Engineer: The target is an EAL domain-containing protein from an unclassified Aureimonas.

Target sequence: MQRLKRGRIRQIIAYHAYRTTYQPLLRLSDDRIEGRECLTRFELEPYRSPDQWFQDASEVGLGLDLEFETMAAGLKGLAVMPPCDYLALNISPEALRDPRLSALLARVDLRRIVLELTEHAPVSDYGPILRVLAPLRSRGLRVAVDDVGAGYANLRHILCLRPDMIKLDISLTRDIQHCPAQIALLAGLVPFGKAIGARIVAEGVETVPQLRQLRGLGVDVAQGYLLGRPI

Starting minibinder: MDEEDEELLKEILSGPLSGHTKLAVLVFKLGGLISAEKKREMLRGIKERMKDPEFQRKAERLFERAAKMTDEEIIEELKRIV

Predicted structure:
Amino acid sequence: MQRLKRGRIRQIIAYHAYRTTYQPLLRLSDDRIEGRECLTRFELEPYRSPDQWFQDASEVGLGLDLEFETMAAGLKGLAVMPPCDYLALNISPEALRDPRLSALLARVDLRRIVLELTEHAPVSDYGPILRVLAPLRSRGLRVAVDDVGAGYANLRHILCLRPDMIKLDISLTRDIQHCPAQIALLAGLVPFGKAIGARIVAEGVETVPQLRQLRGLGVDVAQGYLLGRPI
Amino acid sequence: MDEEDEELLKEILSGPLSGHTKLAVLVFKLGGLISAEKKREMLRGIKERMKDPEFQRKAERLFERAAKMTDEEIIEELKRIV
């Protein structure tokens, strides 16, 4: 099991068995694209989701290798994106503390980078994370917290981290137009975000009724198949 | 926001979404309709009561109804329970 799993991860890295895609993020105030999220599509059989491939890599001690490999590939997109667009990159807490991060970002205009942190595990001490992020943010790098509203959300985590963007989980957008509890939650999360200087990003937008509801609630940015697929 | 207010909010907002954290989110929804002093007073009321199981039940029920209530109705209900 582990030998086969490790071999597949090594193949992905050695043969670049993945494709980098970019999904547009639409600013709802003027319907213009303001940035793109880097999403990796792995091209090795059998099919596994990107999250499953990263989890497999972590389990065999190659998680950071895969993560930095795919981040480096993703950064190449800056050269062909409009110069005012930002690039959003997913990053683990472990990668934030890895010395390869400073080397990766050494020649990058950090004003064009958003690092997306997944809010899925308790953090007992934010000090190490904040110490890494502070110098990067002073140079213009922005931070997003992902998966907010997935039932494991810790609003204290958002207050402690003070992100520039709060990304709402797909579960909040799926049937938002028909779900009073989700409407109520989002109606409070938008002003909460504004109170801490964060913009609200909705993901998984697939229909016009969803978009209409999100716009009416004051969501700042949206992404989803309605607004553009990863390309 | 001062250091005491920030520590108050960190305590209120710790842990997963629950009745009292959802109620704190509703207070932010009302931000343009109530004064900053009144908002702070409601948040302190939440903190004082957040370990009370009866308060948690009331908060959950208010949160579930909130999307069908006017802001004025939400304010009156908040005054009654915090």

Analyst: All structures and effects on binding described here are computed predictions, not laboratory measurements.

Engineer: What happens on mutating the binder's phenylalanine 28 to glutamate?

Analyst: Predicted affinity is far lower. Phe28, in helix 2, rests against the target's Phe192 and Ala195, whereas the variant has no reliable bound arrangement. Burying a charge against that nonpolar patch is probably costly.

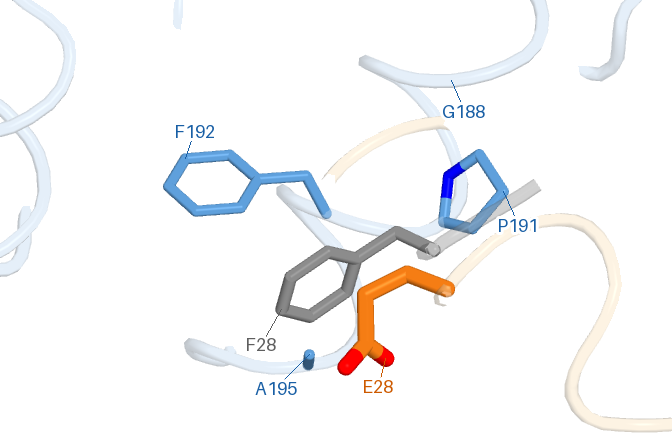
Phenylalanine 28 (gray) to glutamate (orange), overlaid on the earlier pose, with target Gly188, Pro191, Phe192 and Ala195 in blue. The close-ups each come from a single predicted structure, whose polar contacts are dashed; the description keeps to bonds found in a majority of the models.

Engineer: And leucine 13 to phenylalanine, in helix 1?

Analyst: The predicted effect is positive, making this the best design so far. Like leucine, phenylalanine meets the target's Leu155, Arg156 and Phe192, although a backbone hydrogen bond with Arg156 drops out. The larger ring may fill this mostly hydrophobic site better.

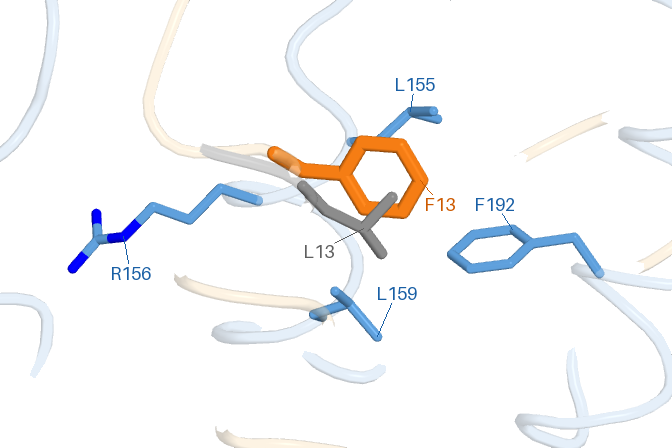
Leucine 13 to phenylalanine, with target Leu155, Arg156, Leu159 and Phe192.

Engineer: How about phenylalanine 63 to glutamine, in helix 4?

Analyst: That variant is far inferior by the score. Phe63 covers the target's Ala181, Ala184 and Leu185, and with glutamine the binder cannot be placed with confidence. This design seems to depend on that nonpolar contact.

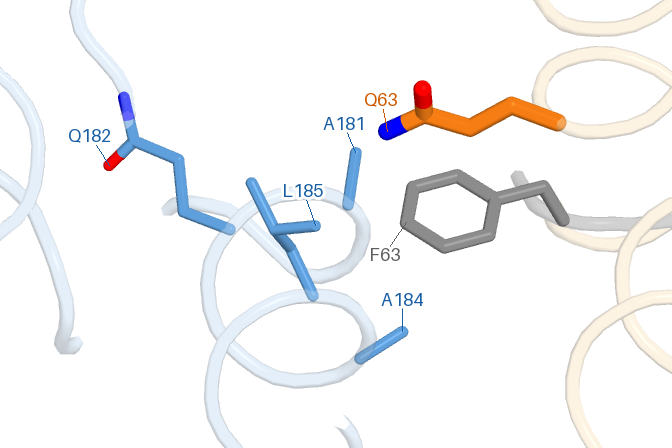
Phenylalanine 63 to glutamine, overlaid on the earlier pose, with target Ala181, Ala184 and Leu185.

Engineer: What does valine 25 to threonine do in helix 2?

Analyst: It has a strongly negative predicted effect. Val25 lies against the target's Leu185 and Gly188, but the variant's placement is uncertain. Threonine is about valine's size, so its polar hydroxyl is the likely problem.

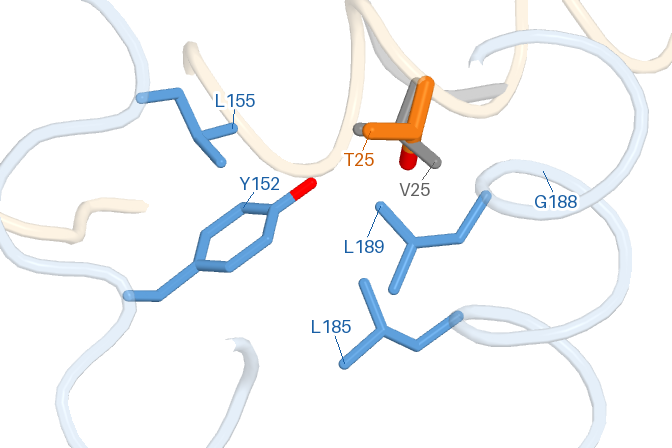
Valine 25 to threonine, with target Leu155, Leu185, Gly188 and Leu189.

Engineer: And valine 25 to leucine?

Analyst: Predicted affinity is higher, so Leu25 is carried forward with Phe13. It still meets the target's Gly188 and trades Leu185 for Leu189, suggesting that a longer nonpolar side chain fits better. The binder's Phe28 also gains target Pro191, while its Phe63 loses target Ala181.

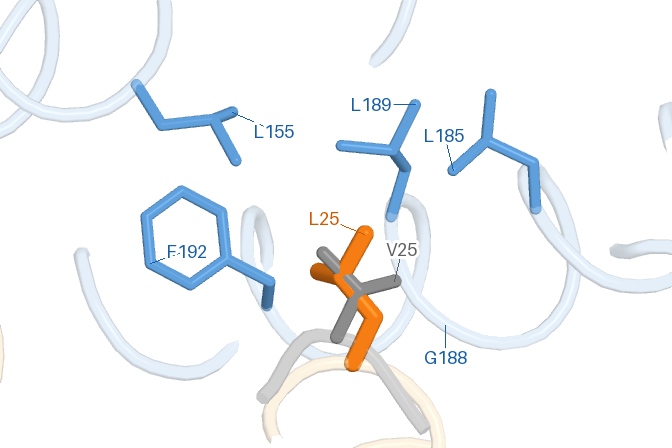
Valine 25 to leucine, with target Leu185, Gly188, Leu189 and Phe192.

Engineer: What about leucine 25 to glutamine?

Analyst: By the score, it is far inferior. Leucine's contacts with target Gly188 and Leu189 give way to an unreliable complex. As with threonine, a polar group appears unsuited to this greasy surface.

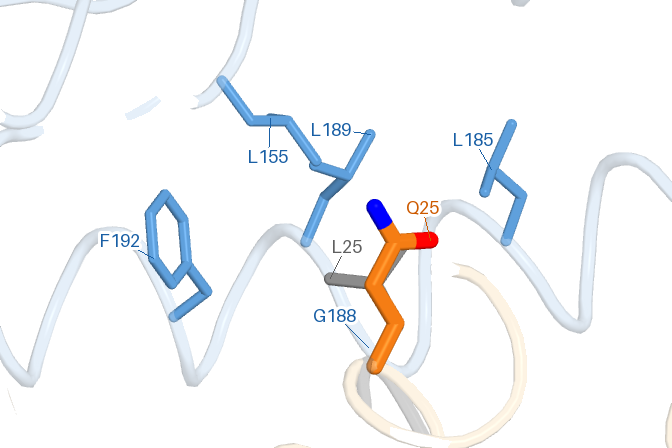
Leucine 25 to glutamine, overlaid on the earlier pose, with target Leu185, Gly188 and Leu189.

Engineer: How does phenylalanine 63 to glutamine fare on the best design so far?

Analyst: Here predicted affinity is higher, and Gln63 is kept. Phenylalanine lay against the target's Ala184 and Leu185; glutamine only grazes these and Ala181. Binder Phe13 picks up contact with target Arg156, and binder Leu9 eases off target Leu159. Only Leu25 distinguishes this from the earlier Gln63 variant, so it may anchor the binder enough to make the ring dispensable. The contacts don't clearly explain the gain itself.

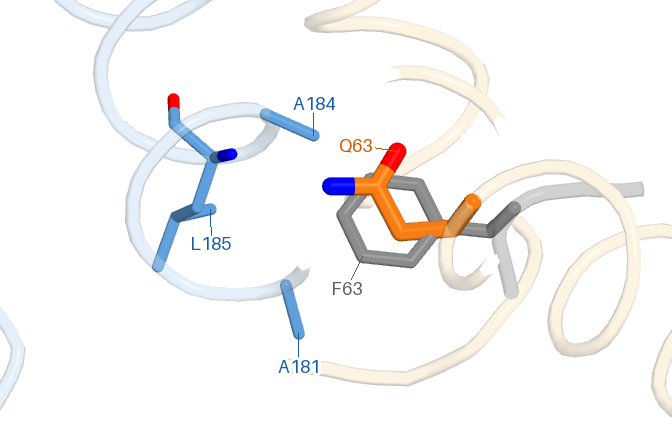
Phenylalanine 63 to glutamine, with target Ala181, Ala184 and Leu185.

Engineer: And leucine 17 to methionine, in the loop after helix 1?

Analyst: Predicted affinity is about the same, so leucine stays. It touches target Leu185 and makes a backbone hydrogen bond with Ala153, while methionine meets target Leu155 instead, apparently an even trade.

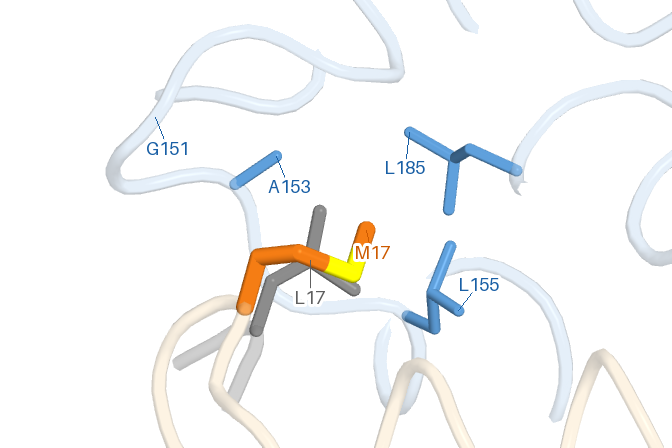
Leucine 17 to methionine, with target Ala153, Leu155 and Leu185.

Engineer: What comes of leucine 9 to glutamine, in helix 1?

Analyst: A large negative predicted effect. Leu9 only brushes the target's Leu159, yet the variant has no dependable binding mode. So light a contact doesn't explain that; perhaps leucine supports the binder's own fold.

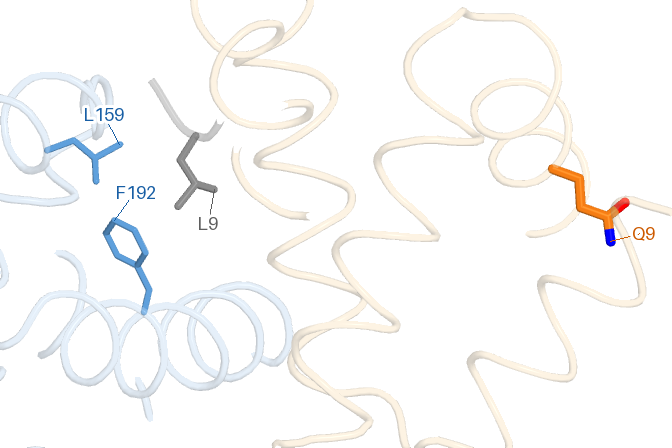
Leucine 9 to glutamine, overlaid on the earlier pose, with target Leu159 and Phe192.

Engineer: And lysine 29 to arginine, in helix 2?

Analyst: The variant is level by the score and is not adopted. Both long, positively charged side chains lean on the target's Ala187, probably doing the same job.

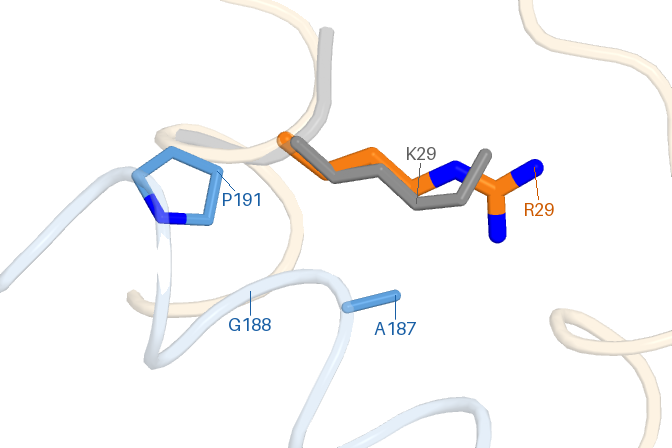
Lysine 29 to arginine, with target Ala187, Gly188 and Pro191.

Engineer: What about combining leucine 17 to methionine, lysine 22 to phenylalanine, lysine 29 to arginine and glutamate 64 to asparagine?

Analyst: The combination is superior by the score and becomes the best design so far. Met17 gives up the hydrogen bond to target Ala153 but touches both Leu155 and Leu185. In helix 2, Lys22 only skimmed target Leu185, whereas Phe22 sits against Ala184. Arg29 stays on target Ala187. In helix 4, Asn64 grazes target Pro180, as glutamate did, and also Ala181.

Elsewhere, binder Leu25 gains target Leu185, binder Ser14 forms a backbone hydrogen bond to target Asn154, and binder Gln63 forms one to the backbone of target Ala181. Wider nonpolar coverage and these bonds may help, but no single mutation can take the credit. Met17 and Arg29 were each neutral alone.

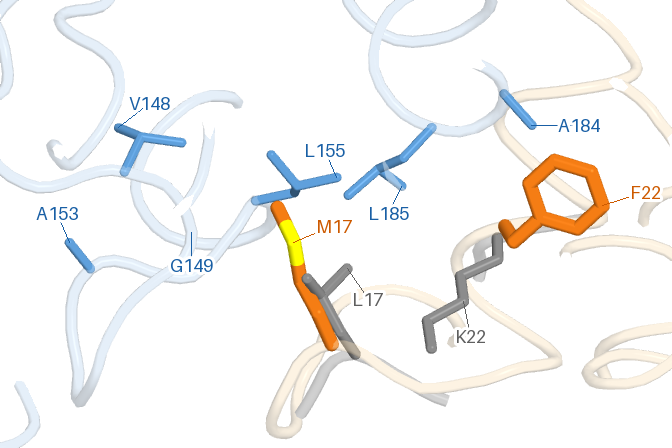
Leucine 17 to methionine and lysine 22 to phenylalanine, with target Ala153, Leu155, Ala184 and Leu185.

Engineer: How does phenylalanine 13 to methionine compare?

Analyst: Predicted affinity is lower. Methionine keeps the target's Leu155 and Phe192 and the backbone hydrogen bond to Arg156, which Phe13 also makes in this design. It loses the ring's packing against target Arg156 and Leu159. Like leucine, it probably covers too little of the site.

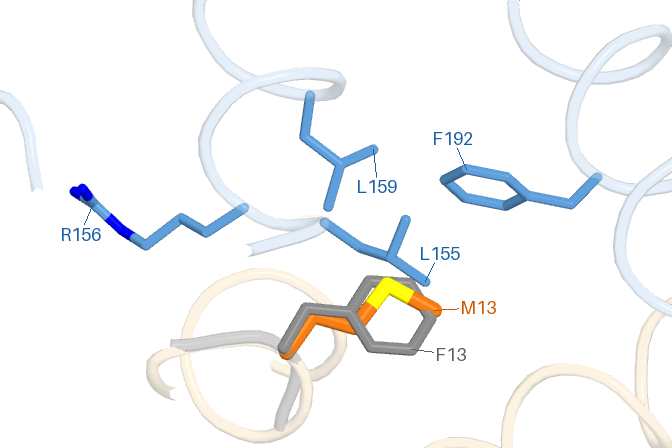
Phenylalanine 13 to methionine, with target Leu155, Arg156, Leu159 and Phe192.

Engineer: What about combining leucine 9 to aspartate, phenylalanine 13 to tyrosine, glycine 15 to alanine and leucine 25 to phenylalanine?

Analyst: The predicted effect is strongly negative, with no trustworthy complex. Beforehand, binder Leu9 and the loop's Gly15 lightly touch target Leu159 and Asn154, respectively. Phe13 fills the site just described, and Leu25 nestles among target Leu155, Leu185, Gly188, Leu189 and Phe192. Added polarity at 9 or 13, a stiffer loop or crowding at 25 could each contribute, but they can't be separated.

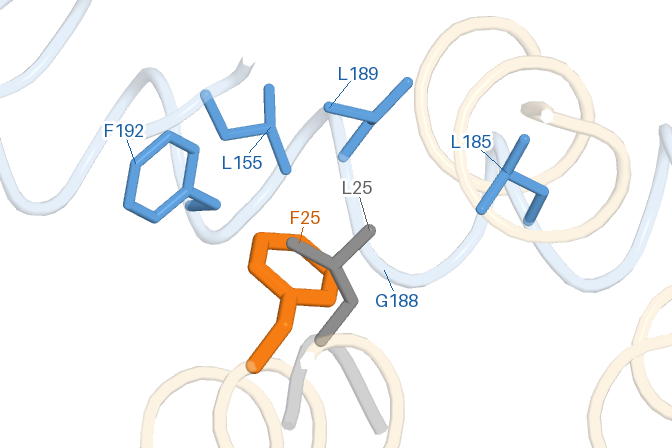
Leucine 25 to phenylalanine, overlaid on the earlier pose, with target Leu155, Leu185, Leu189 and Phe192.

Engineer: And methionine 42 to phenylalanine, in helix 3?

Analyst: Predicted affinity is essentially unchanged, and methionine stays. Neither side chain makes lasting contact with the target, which fits a neutral result.

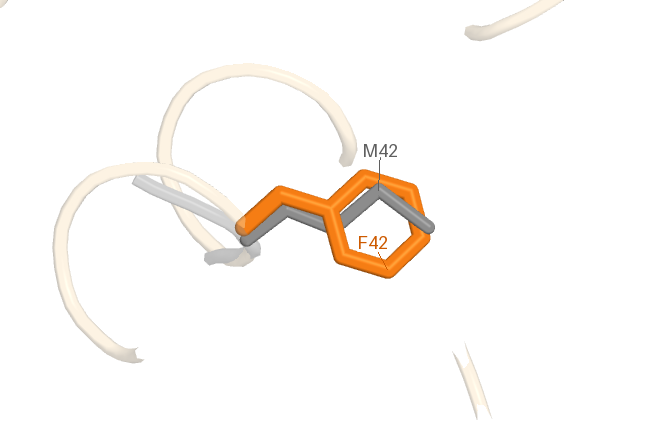
Methionine 42 to phenylalanine, with no target residue near enough to draw.

Engineer: What does lysine 47 to arginine do in the same helix?

Analyst: It is inferior by the score, so lysine stays. Neither residue consistently reaches the target, so the contacts leave this unexplained.

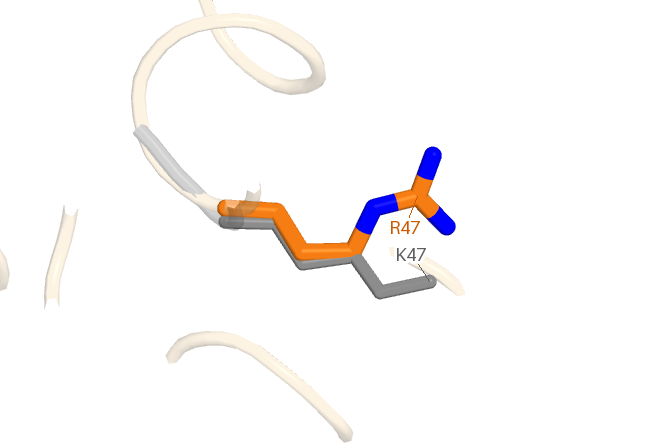
Lysine 47 to arginine, with no target residue near enough to draw.

Engineer: Which design is best overall?

Analyst: The one carrying Phe13, Met17, Phe22, Leu25, Arg29, Gln63 and Asn64. Its predicted affinity is far higher than the starting design's, and its interface is modelled with confidence.

Final sequence: MDEEDEELLKEIFSGPMSGHTFLALLVFRLGGLISAEKKREMLRGIKERMKDPEFQRKAERLQNRAAKMTDEEIIEELKRIV

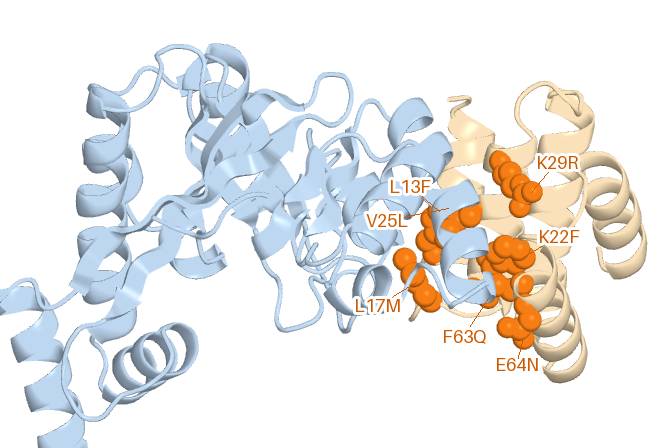
The final complex, with the target pale blue, the binder pale orange and mutated side chains as orange spheres.

Engineer: So what does this target want from a binder?

Analyst: The predictions favor nonpolar coverage of the target helices bearing Leu155, Leu159, Leu185, Leu189 and Phe192. On the binder, that means phenylalanine at 13 and 28 and leucine at 25, with Leu9 retained. Met17 and Phe22 extend the patch, though their benefit appears only within a group of mutations. Around it, the modelled interface has a salt bridge from binder Glu6 to target Arg162 and hydrogen bonds from binder Ser14 and Gln63, while lysine or arginine serves at 29.

The predictions disfavor polar replacements at binder positions 9 and 25, a negative charge at 28 and smaller side chains at 13. Position 63 depends on context: phenylalanine is favored alongside Val25, and glutamine alongside Leu25.